A protein surface that mixes nonpolar side chains, acidic groups and exposed backbone poses a chemical problem: a binder must cover the greasy parts while compensating polar groups for the water it displaces. Here that surface belongs to 3-dehydroquinate dehydratase from Rhodobacterales, and the binder is a helical minibinder of 84 residues.

Target sequence: MFAFFTAPGRGAGDALLAEVADMLTARGVRVRGVVQCNFEYDPARRCHMDLRILGSDHLVRISQERGIHAKGCRLDTQGLAEAVFHVDSGLAAGETDLVIVNKFGKQECDGEGFRDVIARALLEDIPVLTSCGPGHRAGLLEFSGGLATELPADAAQIVDWCVEQAALARQP

Starting binder: MLRKLIRFAARNDNARDALKMVVRYLRRQGVISSEDVEKAMEKYDEEGFEKFKEYLRENLRNLTEEQIEEILRLLEELVKEVEQ

In silico complex, binder last:
Amino acid sequence: MFAFFTAPGRGAGDALLAEVADMLTARGVRVRGVVQCNFEYDPARRCHMDLRILGSDHLVRISQERGIHAKGCRLDTQGLAEAVFHVDSGLAAGETDLVIVNKFGKQECDGEGFRDVIARALLEDIPVLTSCGPGHRAGLLEFSGGLATELPADAAQIVDWCVEQAALARQP
Amino acid sequence: MLRKLIRFAARNDNARDALKMVVRYLRRQGVISSEDVEKAMEKYDEEGFEKFKEYLRENLRNLTEEQIEEILRLLEELVKEVEQ
């Protein structure tokens, strides 16, 4: 099954997903996918966006390297493609109970990024959890055809949903 | 929720993957076993959609005949939509 949440403020969704991933791993849930690493998030000046590949210690930079005078962050689409490849390869290896995708954003709305990974995970009956900002909610709902469930931005409730869905997928 | 899943499944490139997604959902709902999901997909691969439907009709459990026939009708619509 497929679920999303919307957290208020930049970086709050990233922090919540990282917390959820750690709680699930501690419970023995085999989590794959990505979370974004933001220890001191500053939306005005953030030029480094890194994805942590869940199930490993691997980090992938998805922001462009820009000069000291450049403003804002731009997506490195090659870096994003590298992260997608790592997640896709991990799913192919099996032993996955749940997939986390850091966000369903512009790339996913445009048919890029992790969109195909999400669809493949759902085809294989692997539950998917993501975050979604208000500006991309319509694109997520269109993609999912109404399948997606909105969850409260609350770690305990999100973890409960994830554990339940992972258990249902394992039922003989 | 089944109708929502079928709308999502219709985005698959082929009927086999669309049907696989739906029968895995039915397993998650507890109305067919994992073994019977695999056997239903084998029937589809070897004998086609009509034999797949016959297998489901005989092996869906904890459902009324009306519910089973509704599910089969939705799967017919799904295959037609994907194969257009």

All structures and outcomes here are computer predictions, not measurements of binding. Each variant is compared with the parent, the best design so far, and mutations are always in the binder.

Q: Binder M1, at the start of the chain, only grazes target L147. What does M1L do?

A: The predicted effect is negative. The variant cannot be placed on the target with confidence, and the loss of so faint a contact does not explain why.

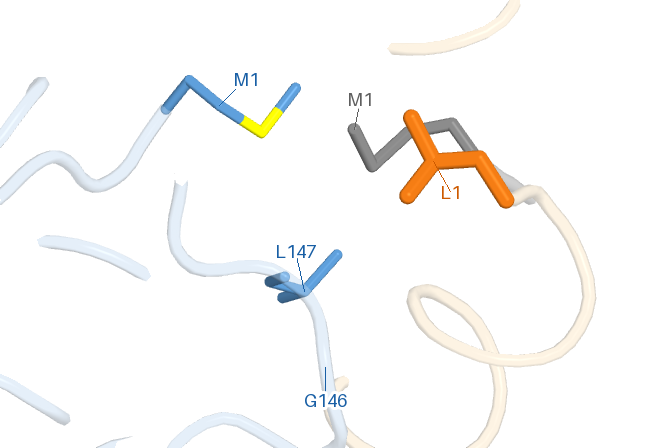
M1L near target M1, G146 and L147, with the old side chain gray, the new one orange and target residues blue. The close-ups each come from a single predicted structure, whose polar contacts are dashed; some don't hold up in repeat predictions, and the text doesn't count them.

Q: Binder Q67, in helix 5, has no steady contact with the target. What follows from Q67E?

A: The modelled interface holds level, and the parent stays. E67 also makes no steady contact, so the added charge probably lies too far away to matter. Binder R27 loses its hydrogen bond to the backbone of target L168, at no evident cost.

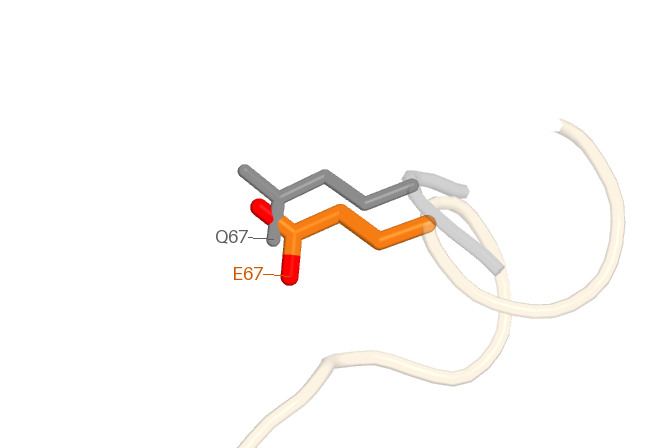
Q67E, with no target residue near enough to draw.

Q: Binder S34, in helix 3, hydrogen-bonds to the backbone of target Q171. How does S34K fare?

A: The modelled interface improves, and this variant becomes the parent. K34 gives up that bond and rests against target P172, where lysine's long hydrocarbon stem may cover the proline ring better than serine can. Binder R24 also gains a hydrogen bond to the backbone of target L123, while binder R28 loses one to that of target D125.

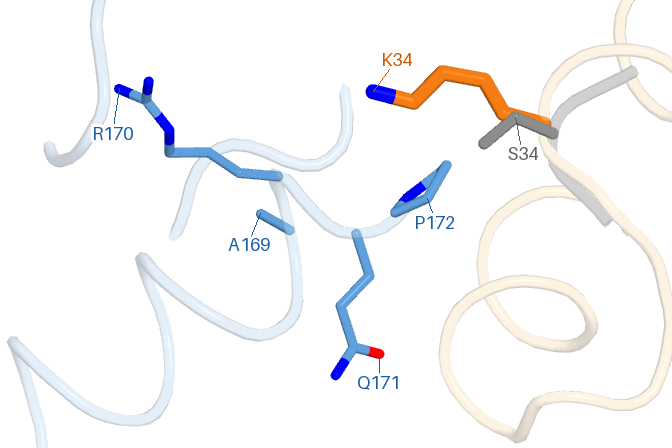
S34K with target A169, R170, Q171 and P172.

Q: Binder D17, in helix 2, lies against target L123. What happens with D17H?

A: The predicted effect is negative, and the model finds no reliable binding position. Histidine's ring may be too bulky for this spot, though there are no dependable contacts to confirm it.

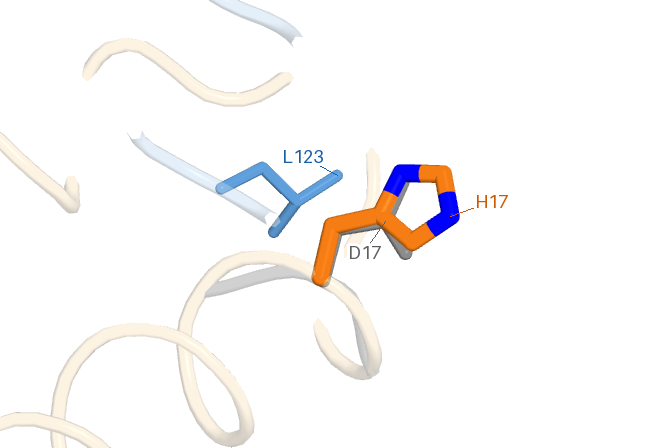
D17H overlaid on the parent's pose, beside target L123.

Q: Binder L5, in helix 1, packs against target L147. What is the effect of L5M?

A: The prediction is essentially unchanged, so L5 stays. M5 meets the same leucine, and binder R7 gains packing against target G145. One flexible nonpolar side chain seems to serve about as well as the other.

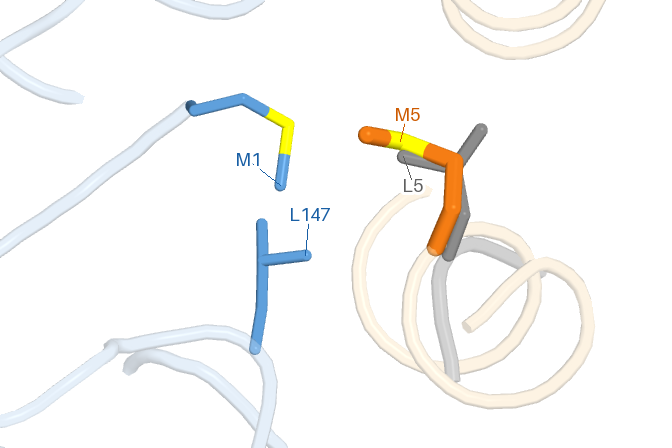
L5M with target M1 and L147.

Q: Binder R24, in helix 2, forms a salt bridge with target E124, hydrogen-bonds to the backbone of L123 and E124, and packs against E124 and D125. What does R24N do?

A: The predicted effect is positive, and N24 is carried forward. It keeps only the packing against target D125, while binder R28 regains its hydrogen bond to that residue's backbone. A shorter, neutral side chain may ease crowding among the arginines here. An exposed salt bridge can also be worth little, since water already solvates both charges well.

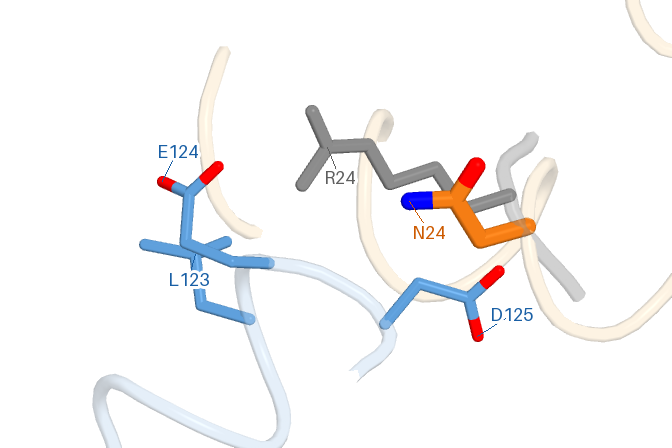
R24N with target L123, E124 and D125.

Q: Binder R27, in helix 2, makes a salt bridge with target D125, hydrogen-bonds to the backbone of L168, A169 and Q171, and packs against A169. What comes of R27E?

A: The modelled interface deteriorates sharply, leaving no trustworthy pose. Glutamate would put a negative charge beside target D125, and it cannot donate hydrogen bonds to backbone carbonyls, so it probably fails at both of arginine's jobs.

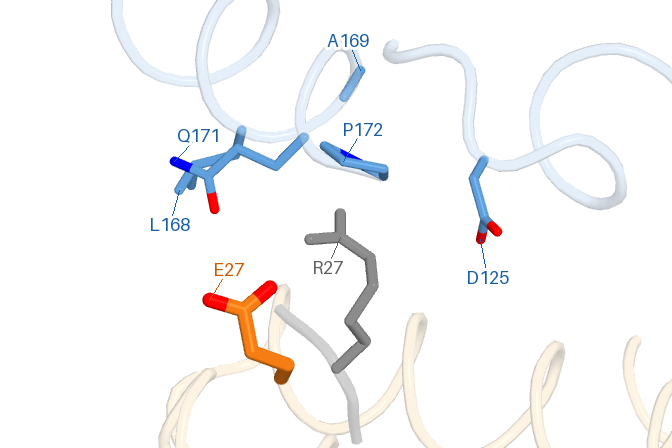
R27E with target D125, L168, A169, Q171 and P172.

Q: In binder helix 2, D17 touches target L123, K20 pairs with E124, and R27 links D125 to the backbone of L168, A169 and Q171. How do D17N, K20R and R27M fare together?

A: The predicted effect is strongly negative, and the binder's placement becomes uncertain. R27M is a likely contributor, because methionine offers neither a positive charge nor hydrogen-bond donors, but the three mutations are not separated.

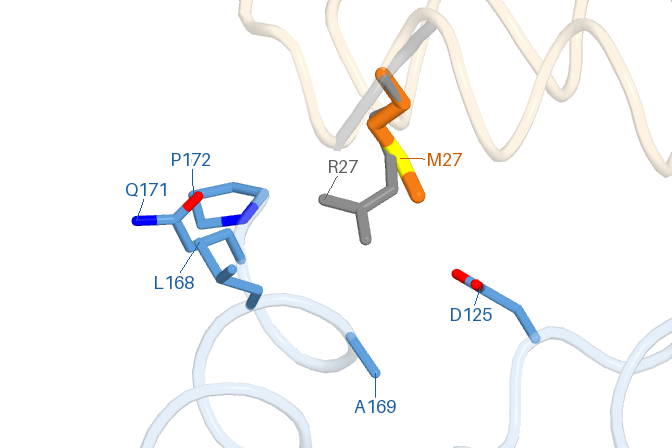
R27M overlaid on the parent's pose, with target D125, L168, A169, Q171 and P172.

Q: Binder L5 packs against target L147, while binder S33, in a loop, and L72, in helix 5, make no steady contact. What do L5V, S33T and L72M do together?

A: The modelled interface improves, and all three enter the parent. V5 only brushes target L147, T33 grazes P172, and M72 makes no steady contact. Elsewhere, binder R7 packs against target G145, binder M21 reaches target L122, and binder K34 hydrogen-bonds to the backbone of target A169. The binder may be settling into a better fit, though no single mutation can take the credit.

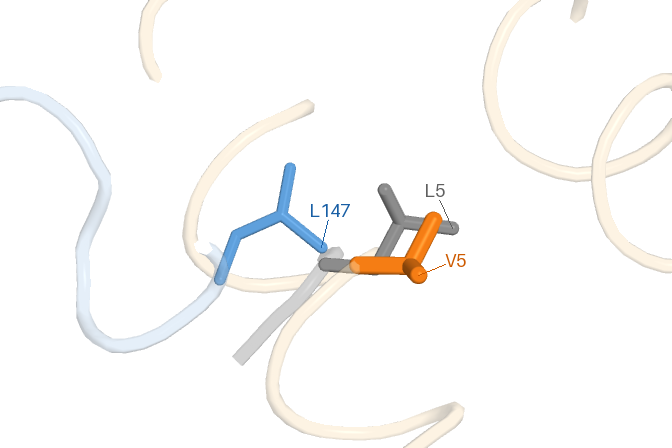
L5V beside target L147.

Q: Binder D13, in the loop after helix 1, has no steady contact, and binder Y25, in helix 2, lightly touches target M1. What follows from D13S with Y25Q?

A: The predicted effect is positive, and the pair is kept. S13 sits against target L123, Q25 has no steady contact, and binder F8 gains packing against target A119. Binder R11 loses its contacts with target F143, but also its proximity to the like charge of target R115. Closer packing and less repulsion could both help, and either mutation could be responsible.

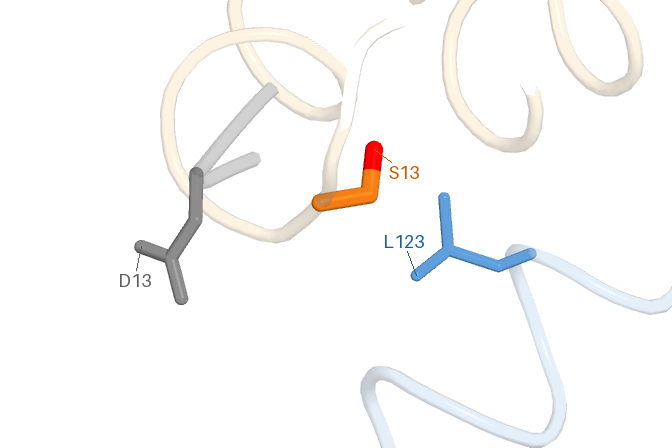
D13S beside target L123.

Q: Binder R7, in helix 1, hydrogen-bonds to the backbone of target G145, while binder Q29 in helix 2 and V31 in the next loop have no steady contacts. What about R7N, Q29E and V31S?

A: The net predicted effect is neutral, and none is adopted. The new residues make no steady contacts, while binder R11 recovers a hydrogen bond to the backbone of target F143. The bond to G145 may be dispensable, or its loss may be offset.

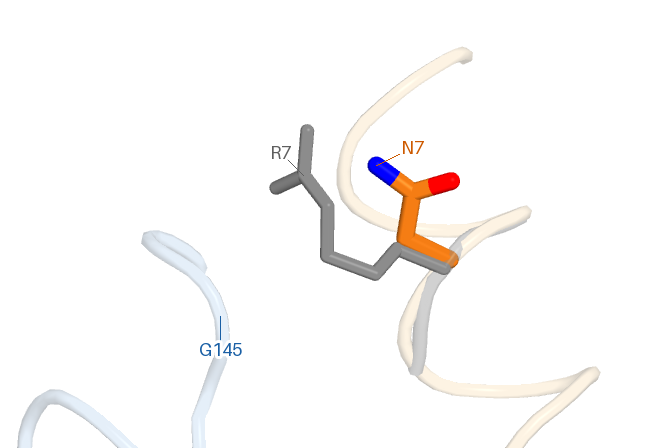
R7N beside target G145.

Q: Binder M1 makes only glancing contact with target L147. How does M1F fare?

A: The modelled interface deteriorates, even though F1 packs against target L147. Both leucine and phenylalanine fall short of methionine here, and the contacts do not reveal why.

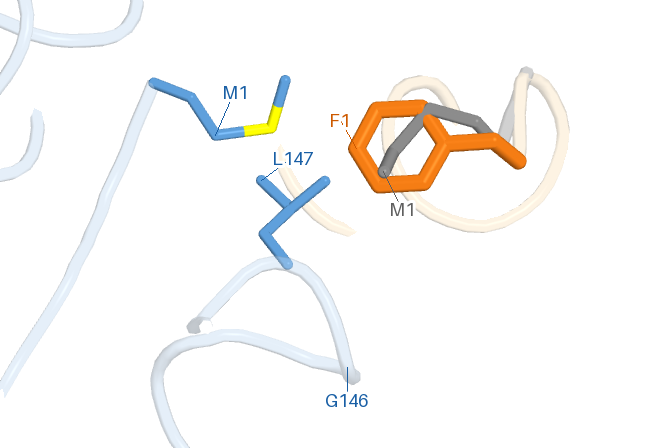
M1F with target M1, G146 and L147.

Q: Binder F8, in helix 1, packs against target A119, L122, F143, S144 and L147. What does F8H do?

A: The predicted effect is negative. H8 hydrogen-bonds to the backbone of target F143 and still touches F143, S144 and L147, but no longer reaches A119 or L122. Binder S13 also leaves target L123. Despite a few new contacts from binder M1, R11 and N12, the smaller, more polar ring probably suits this nonpolar hollow less well.

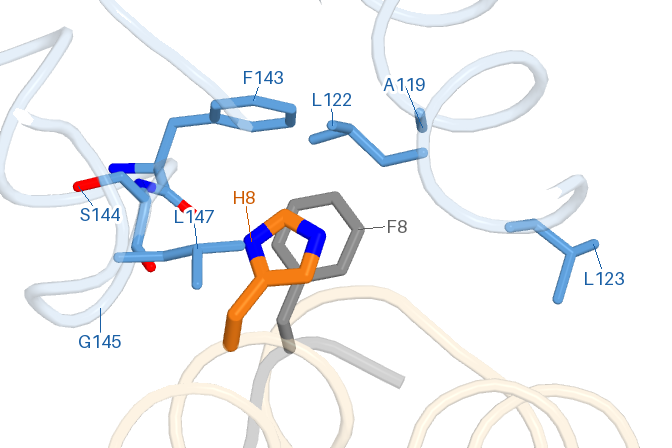
F8H with target A119, L122, L123, F143, S144, G145 and L147.

Q: Binder K4, in helix 1, lies against target G146 and L147, binder F8 occupies the hollow, and binder S13 touches target L123. What comes of K4R, F8H and S13G?

A: The modelled interface deteriorates substantially. R4 keeps only target G146, and G13 has no steady contact. H8 hydrogen-bonds to the backbone of target F143 and S144 but again misses A119 and L122. New packing by binder R11, D17 and K20 does not compensate. The drop exceeds that for F8H alone, suggesting a further cost from K4R, S13G or both.

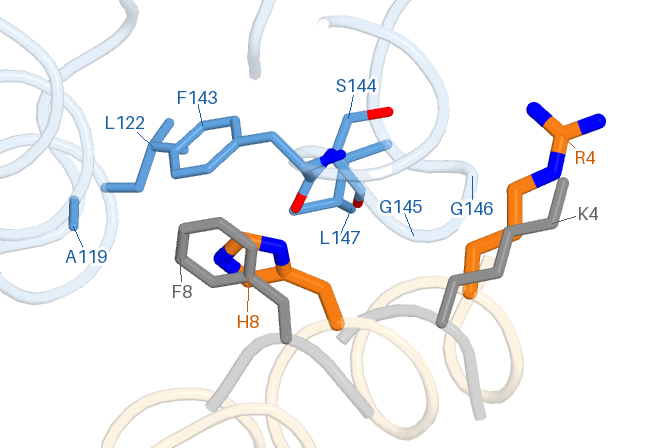
F8H and K4R with target A119, L122, F143, S144, G145, G146 and L147.

Q: Binder R27 pairs with target D125 and hydrogen-bonds to the backbone of L168 and Q171. What is the effect of R27Y?

A: The predicted effect is strongly negative. Y27 merely skims target L168, and a new salt bridge from binder K34 to target D125 does not make up the loss. Like glutamate and methionine, tyrosine lacks arginine's combination of positive charge and multiple donors, which is probably what this position needs.

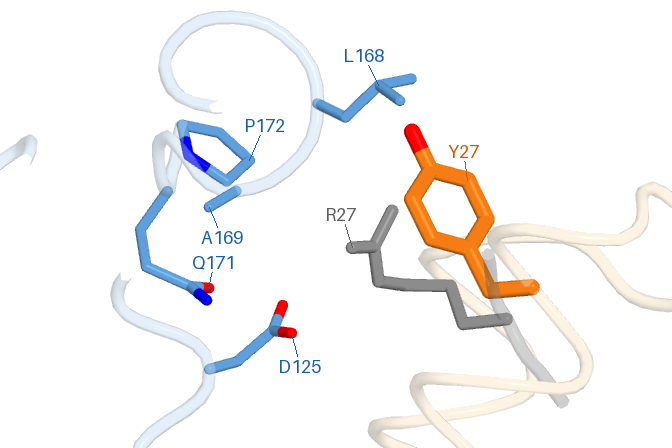
R27Y with target D125, L168, A169, Q171 and P172.

Q: Binder K34 hydrogen-bonds to the backbone of target A169 and rests against P172. What happens with K34R?

A: The modelled interface neither improves nor deteriorates appreciably, so K34 stays. R34 hydrogen-bonds to the backbone of target A169, R170 and Q171 and packs against R170 and P172. Either long, basic side chain appears adequate, perhaps because extra bonds at this edge only replace bonds to water.

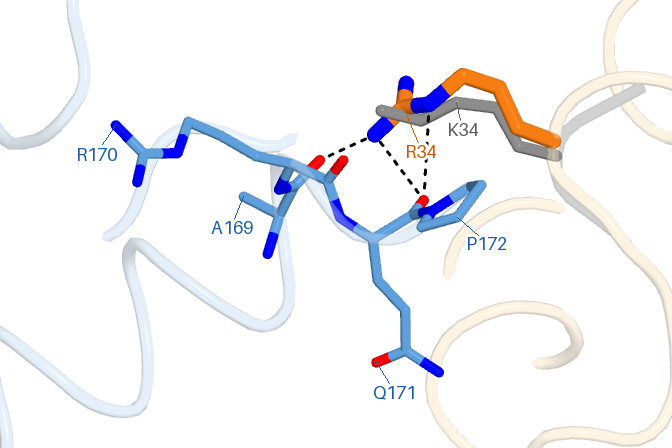
K34R with target A169, R170, Q171 and P172.

Q: Binder R28, in helix 2, forms a salt bridge with target D125 and a hydrogen bond with Q165, while binder K34 contacts target A169 and P172. How does R28K with K34N fare?

A: The predicted effect is negative, by a wide margin. K28 retains the salt bridge and packs against target L168, but loses the bond to Q165. N34 still touches target P172 but loses the bond to A169. Either loss may matter, and preserving the charge pair is apparently not enough.

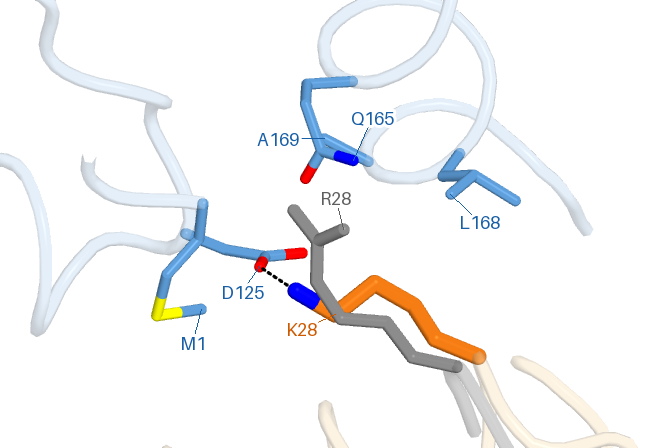
R28K with target M1, D125, Q165, L168 and A169.

Q: Binder S13 touches target L123, binder N24 touches target D125, and binder R28 engages target D125 and Q165. What follows from S13I, N24H and R28W?

A: The modelled interface deteriorates severely, and no dependable pose emerges. All three side chains grow bulkier, and tryptophan cannot form the salt bridge to target D125. Crowding and lost charge pairing are both plausible causes, but the individual effects are unknown.

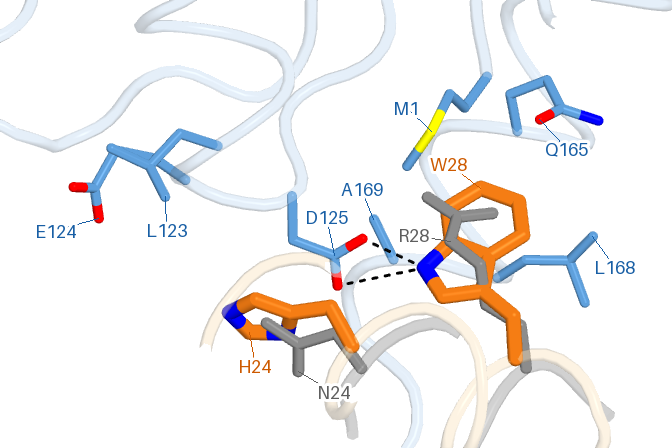
R28W and N24H with target M1, L123, E124, D125, Q165, L168 and A169.

The best design overall carries L5V, D13S, R24N, Y25Q, S33T, S34K and L72M. Its interface is modelled with confidence and is predicted to be far better than the starting one.

Final binder: MLRKVIRFAARNSNARDALKMVVNQLRRQGVITKEDVEKAMEKYDEEGFEKFKEYLRENLRNLTEEQIEEIMRLLEELVKEVEQ

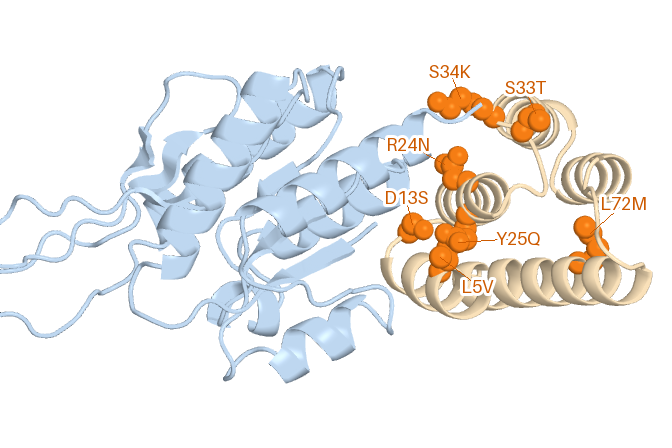
The whole final complex, with the target pale blue, the binder pale orange and side chains that differ from the start as orange spheres.

The predictions favor a binder with a nonpolar anchor and a charged one. Binder F8 supplies a nonpolar ring for the hollow formed by target A119, L122, F143, S144 and L147, with binder M21 covering target L122 and L123 nearby. Binder R27 joins target D125 to the backbone of L168 and Q171, and every variant that replaces it fares far worse. Binder R28 links target D125 and Q165 and also looks worth keeping, although it is only ever changed alongside other residues.

Around these anchors, the predictions favor asparagine over arginine at binder position 24, and lysine or arginine at 34 to reach target A169 and P172. A small serine at 13 fits against target L123, though its benefit is not isolated, and position 5 accepts several nonpolar side chains. They disfavor histidine at 8 or 17, leucine or phenylalanine at 1, and acidic or neutral replacements at 27. Above all, they favor preserving the two anchors over adding contacts at the edges.